The target is a DUF6221 family protein from Streptomyces.

Target sequence: MDDLVQWLRAQLDEDERIAKAATPGPWRAHDTHLGQYGHAATVLSGEGNDTDLRAWLPSMSQEPWDEARNVWADAEHVAAHDPARVLREIDAKREIVEQHVPVGDGTVCLSYCHTRTPGEAQTWPCLTLRLLALPYADRPGYQDEWKPVKLYRAGTPGVIDYAEEAP

Starting binder: GTTITIEEDDDSYEATMEGELEDGSTVTAISRMDKDDNSTVLDILDAESDEFLPADEISEDDIARIAPMAMQVILRARR

The predicted pose of the binder on its target:
């Protein structure tokens, strides 16, 4: 049970290491014209004379316009997830982890966790911690028993519920 | 080495650099970057004839190697 939080913190530390080593954000997508050679979707950092190139996603073709559109969308996606944005996300995730700590004998989450059963404390690690870890499920060391159990509620299409513990 | 020439006018920077295609032929890359919005135009010329090389006579791999270098040259020179 403590393994989830220790493992999650290690993932946040690794993401932080990568983001801090990279060129600081913000980054922006830029449409670089290459004359007769087409367009390139590029990612730039900095302002004015400090502008520099972070990524190059060239489209050497003027057409099809759908292919050029995908390359532009890729540049926008990369720029939107620049190191400054990633560091803010990591900080928020760490704050959430600090609010969801075990109490008593270590089987109960602190009172900030919402329980679905009146009069029953939410078990630790809670659904919130399991959801924070879920985006990292493809990384080495993730344990499948950490996944939230999805419950489909009859009569409420498109709503997915989660159990506090997997069976 | 590679020879790089940087020129500046009121509205833009222009960089001229030597390049080499995968087949060993030598080219001249001329890039122009607008000072205000960083818009960039690239021309690639055969170094011996000074004729523009049209897009269908240069591989996408060669353009993808040369163009980032030409843009970086201008970005670094204006610092």
């Amino acid at each position: 049970m403590d393994d989830l939080v220790q493992w999650l913190r290690a993932q946040l530390d690794e993401d932080e290491r990568i983001a801090k080593a990279a060129t600081p954000g913000p980054w922006r997508a830029h449409d670089t014209h290459l004359g007769q050679y087409g367009h390139a979707a590029t990612v730039l950092s900095g302002e004015g004379n400090d502008t520099d190139l972070r990524a190059w996603l060239p489209s050497m073709s003027q057409e099809p316009w759908d292919e050029a559109r995908n390359v532009w969308a890729d540049a926008e996606h990369v720029a939107a997830h620049d190191p400054a944005r990633v560091l803010r996300e990591i900080d928020a995730k760490r704050e959430i982890v600090e609010q969801h700590v075990p109490v008593g004998d270590g089987t109960v989450c602190l009172s900030y966790c919402h329980t679905r059963t009146p009069g029953e404390a939410q078990t630790w690690p809670c659904l919130t911690l399991r959801l924070l870890a879920l985006p990292y499920a493809d990384r080495p060391g993730y344990q499948d028993e950490w996944k939230p159990v999805k419950l489909y509620r009859a009569g409420t299409p498109g709503v997915i519920d989660y159990a506090e513990e997997a069976p | 080495g590679t020879t790089i020439t940087i020129e500046e006018d009121d509205d833009s920077y222009e960089a001229t650099m030597e390049g080499e295609l995968e087949d060993g032929s030598t080219v001249t890359a001329i890039s122009r970057m607008d000072k205000d919005d960083n818009s960039t135009v690239l021309d690639i010329l055969d170094a011996e004839s000074d004729e523009f090389l049209p897009a269908d006579e240069i591989s996408e791999d060669d353009i993808a190697r040369i163009a980032p270098m030409a843009m970086q040259v201008i970005l670094r020179a204006r610092r």

All structures and binding effects here are computed, not measured, and may be mistaken.

## Trial 1

In the p.Ala55Trp + p.Glu60Val variant, predicted recognition of the target is poorer. The binder's loop residue Ala55 lies against target Tyr37 and makes a backbone hydrogen bond to target Gln36, while its helix residue Glu60 rests on target Met60. Tryptophan may crowd the loop, but the variant has no reliable pose to show this.

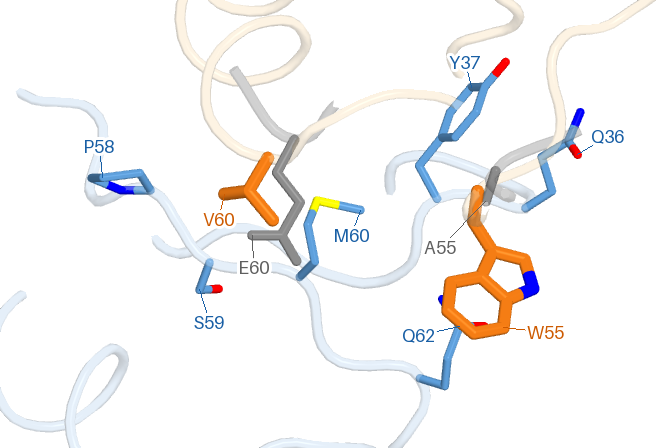
p.Ala55Trp + p.Glu60Val near target Gln36, Tyr37 and Met60, with old side chains gray, new ones orange and target residues blue. Only one of the repeated predictions is pictured each time, with dashes for its possible hydrogen bonds; the description keeps to bonds found in a majority of the models.

## Trial 2

If you make p.Ile63Thr + p.Arg78Tyr, predicted binding goes down. In the binder's helix, Ile63 contacts target Tyr37 and Met60, and Arg78 hydrogen-bonds to the backbone of target Gly48. Threonine offers less nonpolar surface and tyrosine lacks arginine's flexible reach. Either could matter, as the variant's placement is uncertain.

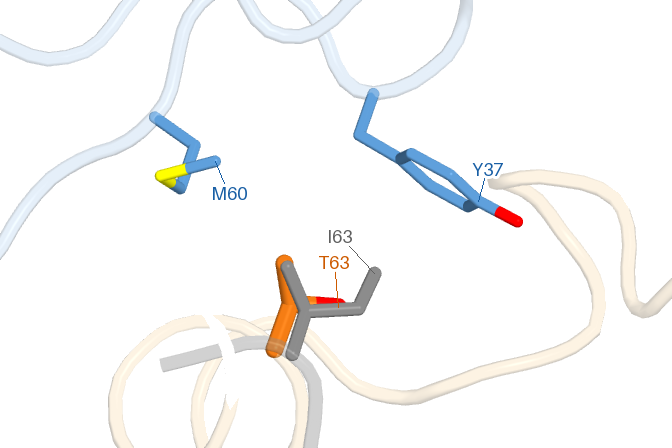
p.Ile63Thr beside target Tyr37 and Met60.

## Trial 3

The p.Ala55Phe + p.Met71Ala variant is predicted to engage the target far less strongly than the baseline. No dependable pose emerges. An aromatic ring may again crowd binder position 55, while alanine removes the helix side chain that covers target Thr32 and Trp56.

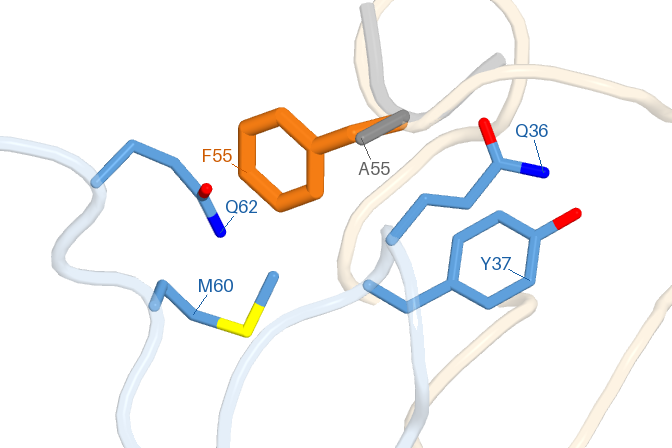
p.Ala55Phe near target Gln36 and Tyr37.

## Trial 4

With p.Ser39Leu + p.Leu42Phe + p.Ile58Leu, predicted binding is tighter, and this becomes the baseline. On the binder's fourth strand, Phe42 keeps leucine's contacts with target Leu34 and Tyr37, perhaps filling the space better. In the binder's loops, Leu58 stays on target Tyr37 and Leu39 grazes target His33 and Leu34. Binder Asp37 also gains a salt bridge to target Arg28 and a backbone hydrogen bond to target His30. No substitution can be credited alone.

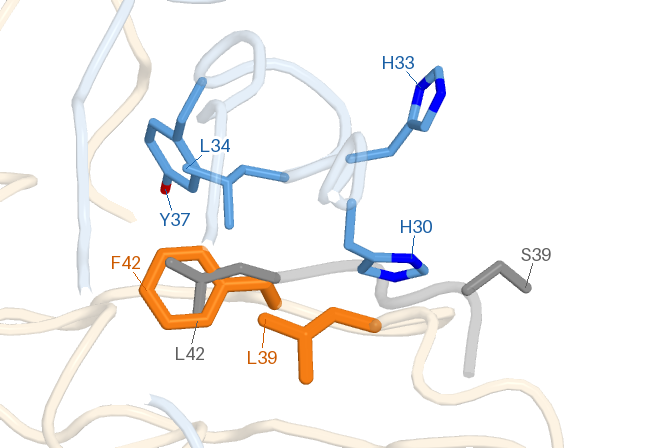
p.Leu42Phe and p.Ser39Leu with target His30, His33, Leu34 and Tyr37.

## Trial 5

What p.Asn38Gly + p.Pro54Leu produces is weaker predicted binding. Both binder loop positions barely reach the target, before or after. However, binder Asp37 loses its hydrogen bond to target His30, and binder Ala55 stops packing against target Gln36. Adding glycine and removing proline may loosen the loops that position these neighbors.

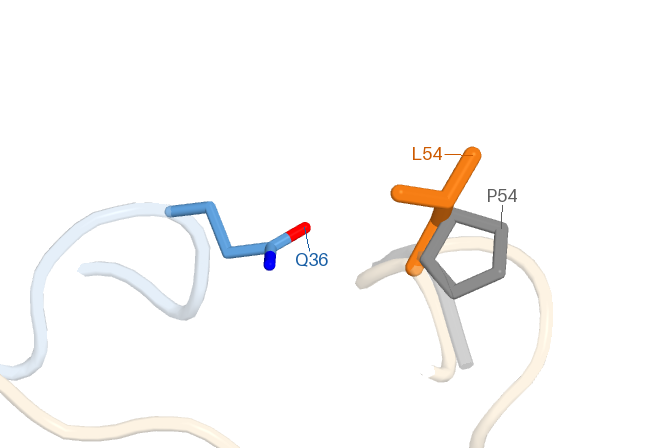
p.Pro54Leu beside target Gln36.

## Trial 6

Introducing p.Leu39Met + p.Phe42Lys decreases predicted affinity. Binder Met39 gains a backbone hydrogen bond with target His33, but Lys42 gives up the ring's contacts with target Leu34 and Tyr37. Binder Ile44 also loses hold of that tyrosine. A charged side chain seems poorly suited to this nonpolar patch.

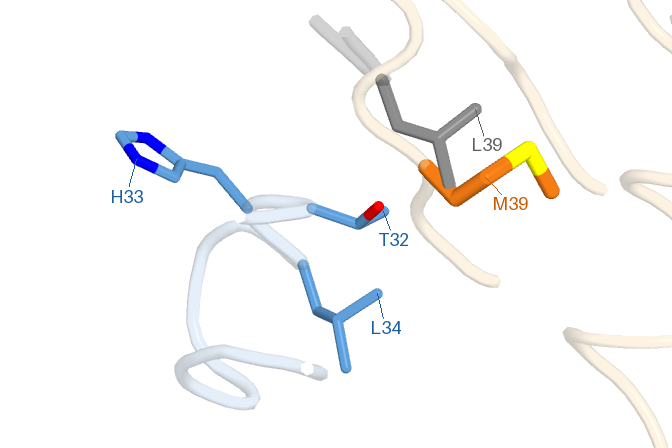
p.Leu39Met near target Thr32, His33 and Leu34.

## Trial 7

In the p.Asp36Gly + p.Phe42Leu + p.Arg79Asn variant, modelled recognition is poorer. Binder Gly36 gains a backbone hydrogen bond to target His30, and Leu42 still meets target Leu34 and Tyr37, though with a smaller side chain. At the binder's C-terminus, Asn79 trades arginine's salt bridge with target Asp52 for a hydrogen bond to the backbone of target Asp50. Losing the ring or the charge could explain the decline.

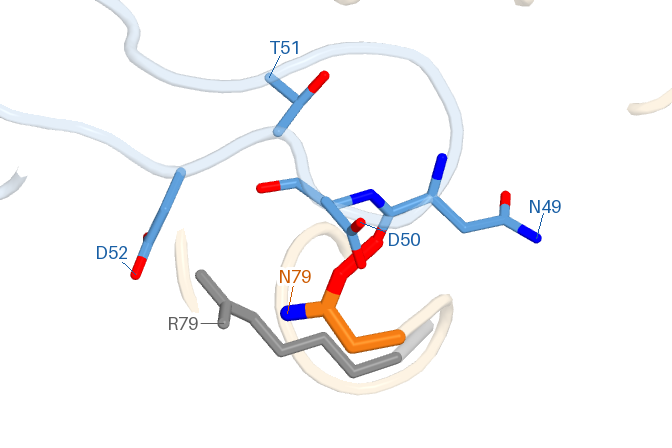
p.Arg79Asn near target Asp50 and Asp52.

## Trial 8

If you make p.Phe42Leu + p.Ile63Pro + p.Arg78Glu, predicted binding falls sharply. The variant has no trustworthy pose, so the causes are inferred. Besides the loss of the binder's Phe42 ring, proline may distort the helix at position 63, and Glu78 cannot donate arginine's hydrogen bond to the backbone of target Gly48.

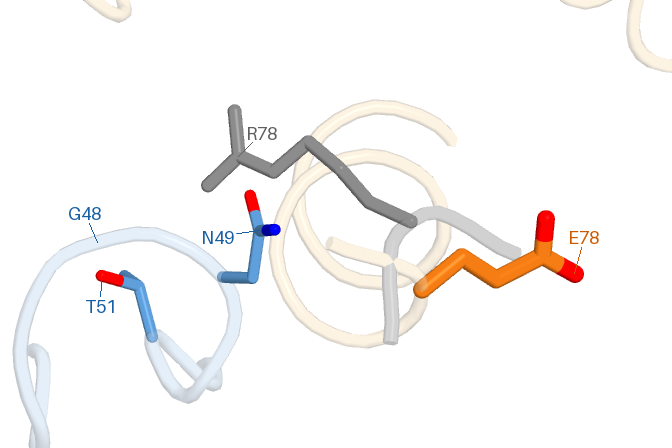
p.Arg78Glu, overlaid on the baseline's pose, near target Gly48, Asn49 and Thr51.

## Trial 9

The p.Phe52Tyr + p.Arg78Ser variant is expected to engage the target less strongly than the baseline. Neither ring at binder loop position 52 makes lasting contact. Binder Ser78 only brushes target Asn49, and the hydrogen bond to target Gly48 disappears, probably because serine is too short.

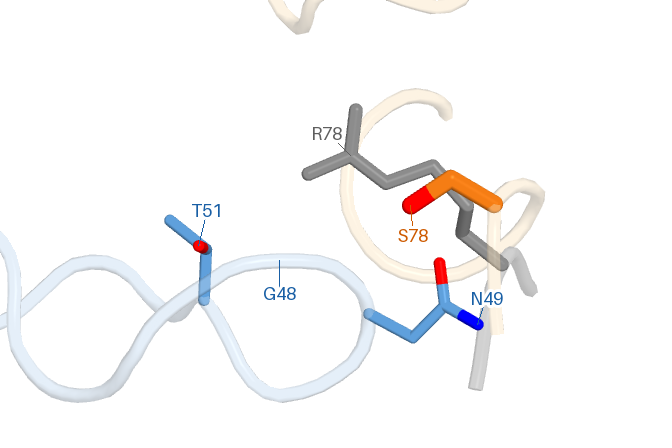
p.Arg78Ser near target Gly48, Asn49 and Thr51.

## Trial 10

With p.Ala55Leu + p.Pro68Asp + p.Leu75Ala, the binder is predicted to be far looser. Its Leu55 keeps target Tyr37 and reaches Gln62 but loses Gln36. In the helix, Asp68 touches target Leu53 instead of Trp56, and Ala75 gives up leucine's packing against target Thr51 and Asp52. Binder Arg76 also loses its salt bridge to that aspartate. The combined loss of helix contacts plausibly contributes.

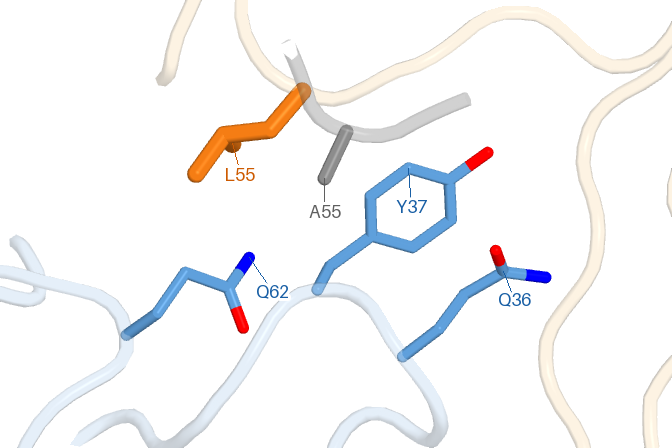
p.Ala55Leu among target Gln36, Tyr37 and Gln62.

## Trial 11

What p.Phe52Asn + p.Pro68Arg produces is tighter predicted binding, and both substitutions join the baseline. Binder Asn52 hydrogen-bonds to target Gln36, where phenylalanine had no steady partner. Binder Arg68 keeps proline's contact with target Trp56. Arginine can lie along an aromatic ring and generally suits a helix better, so either change may help, even though binder Ala55 lets go of target Gln36.

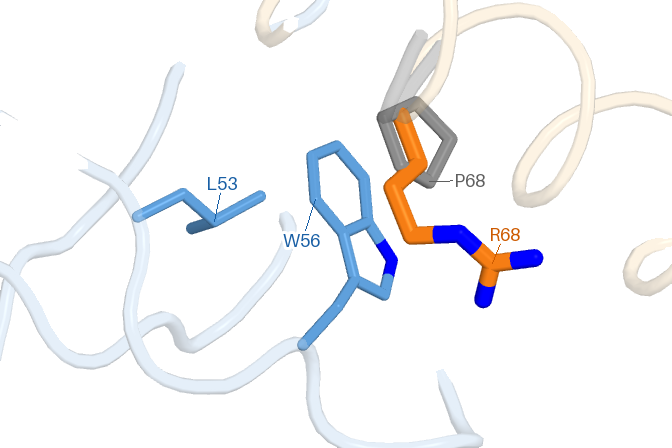
p.Pro68Arg beside target Leu53 and Trp56.

## Trial 12

Introducing p.Asn38Gln + p.Phe42Ser + p.Arg79His lowers predicted affinity. Binder Gln38 still contacts target His33 but drops asparagine's hydrogen bond to His30. Binder Ser42 loses the packing against target Leu34 and Tyr37. Binder His79 exchanges the salt bridge to target Asp52 for contacts with Asn49 and Asp50. The result again suggests value in the ring at 42 and the charge at 79, without separating them.

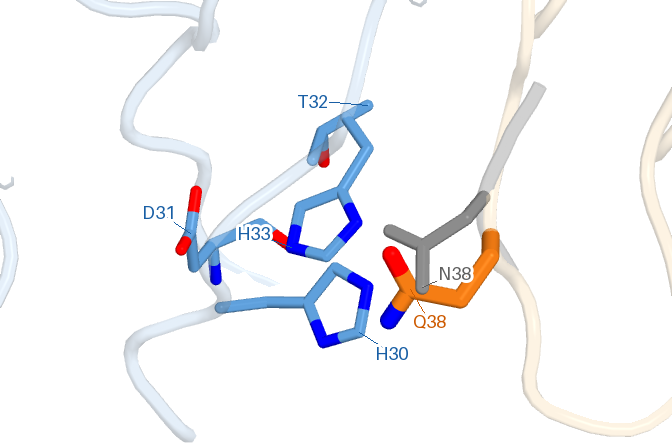
p.Asn38Gln near target His30 and His33.

## Trial 13

In the p.Glu60Phe + p.Arg76Glu variant, predicted recognition is poorer. Binder Phe60 spreads over target Pro58, Ser59 and Met60 but forfeits glutamate's salt bridge with target Arg69. Binder helix position 76 has no stable contact either way. Its charge reversal may still be unfavorable near target Asp52, which Arg76 paired with in earlier designs.

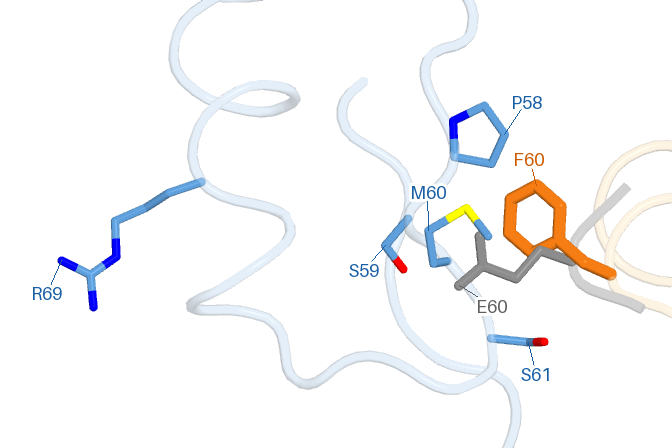
p.Glu60Phe near target Pro58, Ser59, Met60 and Arg69.

## Trial 14

If you make p.Ala64Asn + p.Val73Ala, predicted binding goes up, and the pair is carried forward. In the binder's helix, Ala64 merely rests against target Trp56, whereas Asn64 hydrogen-bonds to it and packs against target Pro58. Binder position 73 stays out of contact. The small polar amide is the more obvious explanation, though an indirect effect of Ala73 remains possible.

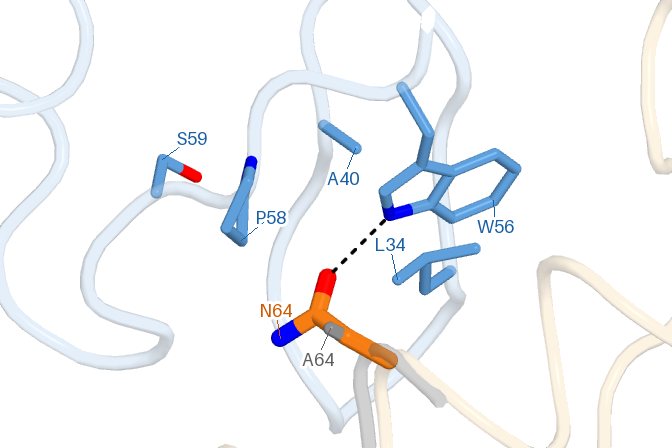
p.Ala64Asn beside target Trp56 and Pro58.

## Trial 15

The p.Asn38Glu + p.Glu60Phe + p.Met71Phe variant is predicted to engage the target about as strongly as the baseline, which is kept. Binder Glu38 hydrogen-bonds to target His30, and Phe60 adds target Pro58. Binder Phe71 extends from target Trp56 to Thr32, Leu44 and Leu53. Meanwhile, the binder's Asp37 and Leu39 lose their packing on target Leu44 and Thr32, so the new ring may simply take over existing contacts.

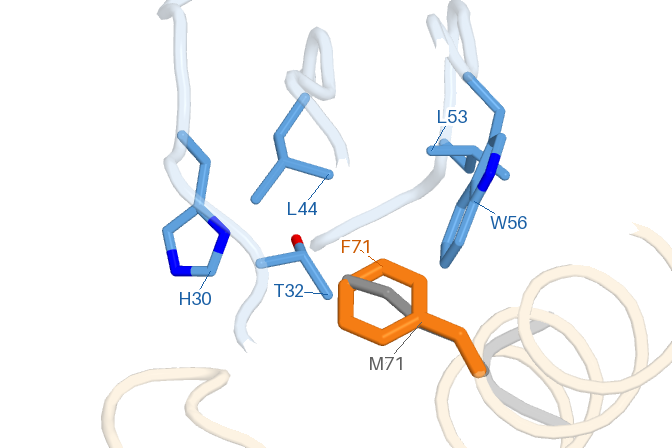
p.Met71Phe among target Thr32, Leu44, Leu53 and Trp56.

## Trial 16

With p.Glu7Ser + p.Glu60Phe, predicted binding is on par with the baseline, so neither is adopted. Position 7, on the binder's first strand, has no steady contact before or after. Binder Phe60 again covers target Pro58, Ser59 and Met60 without evident benefit. This points toward p.Arg76Glu as the liability in trial 13, although that baseline differed and had a Glu60 salt bridge to lose.

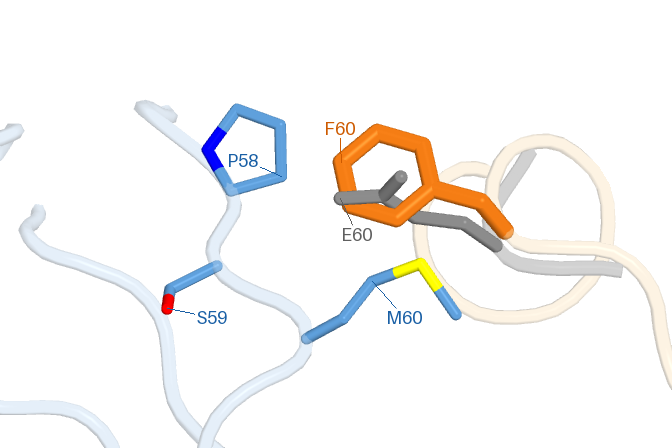
p.Glu60Phe beside target Pro58, Ser59 and Met60.

## Trial 17

What p.Asn52Ile + p.Glu60Phe + p.Met69Gln produces is essentially unaltered predicted binding, and the baseline stands. Binder Ile52 loses asparagine's hydrogen bonds to target Gln36 and Tyr37, Phe60 makes the same contacts as in trial 16, and helix position 69 stays clear of the target. Those hydrogen bonds therefore look dispensable here, which cautions against crediting them for trial 11.

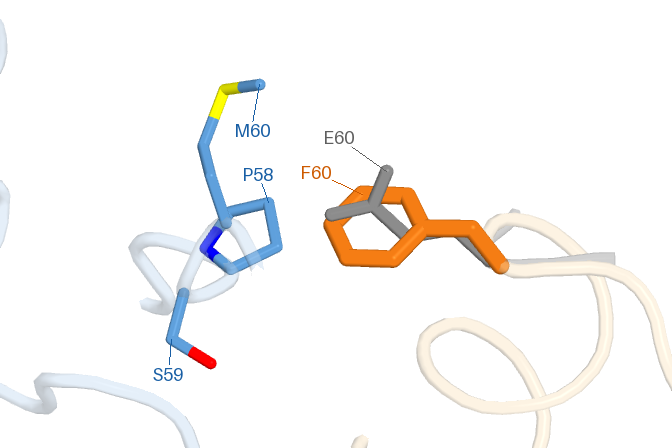
p.Glu60Phe against target Pro58, Ser59 and Met60.

## Trial 18

Introducing p.Ala55Leu + p.Leu58Gln reduces predicted affinity. Binder Leu55 still touches target Tyr37, but polar Gln58 loses leucine's contact with it, and binder Ile44 loses its backbone hydrogen bond to the same residue. The cluster around this tyrosine appears sensitive to added bulk, lost hydrophobicity or both.

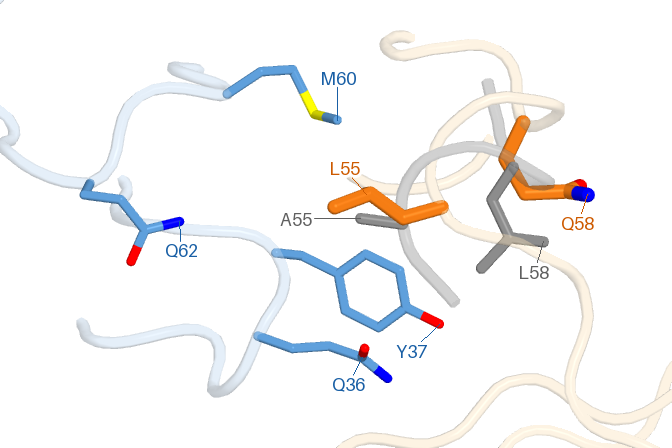
p.Ala55Leu + p.Leu58Gln near target Gln36, Tyr37 and Met60.

## What the predictions favor

The best design is the trial 14 variant, which carries p.Ser39Leu + p.Leu42Phe + p.Phe52Asn + p.Ile58Leu + p.Ala64Asn + p.Pro68Arg + p.Val73Ala. Its predicted binding is far better than the starting binder's, with a confidently modelled interface.

Final binder: GTTITIEEDDDSYEATMEGELEDGSTVTAISRMDKDDNLTVFDILDAESDENLPADELSEDDINRIARMAMQAILRARR

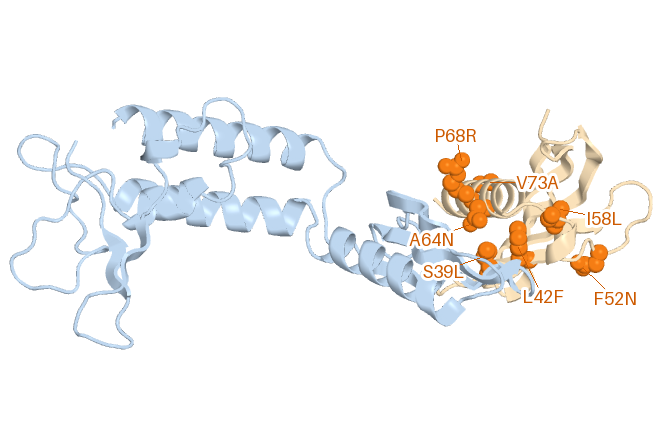
The final complex, with the target pale blue, the binder pale orange and side chains that differ from the start as orange spheres.

The predictions favor a nonpolar cluster around target Tyr37 and Leu34. The binder supplies an aromatic Phe42 and aliphatic Ile44, Ala55, Leu58 and Ile63, with backbone hydrogen bonds to the tyrosine from its Ile44 and Leu53.

Target Trp56 is favored with a helix across it, carrying small Ala67, long Arg68 and Met71, and a hydrogen-bonding Asn64. Farther along, binder Gln72 meets target Leu53, and Leu75 covers target Thr51 and Asp52.

Complementary polar groups suit the edges. Binder Asp37 pairs with target Arg28, Arg78 reaches the backbone of target Gly48, and Arg79 pairs with target Asp52.

Because substitutions were tested in groups, the cautions are inferences. The predictions disfavor bulk at binder position 55, smaller or polar residues at 42, polar residues at 58 or 63, proline at 63, alanine at 71 or 75, acidic residues at 68 or 76, and replacing either terminal arginine. Larger rings at 60 and 71 add contacts but bring no evident gain in predicted binding.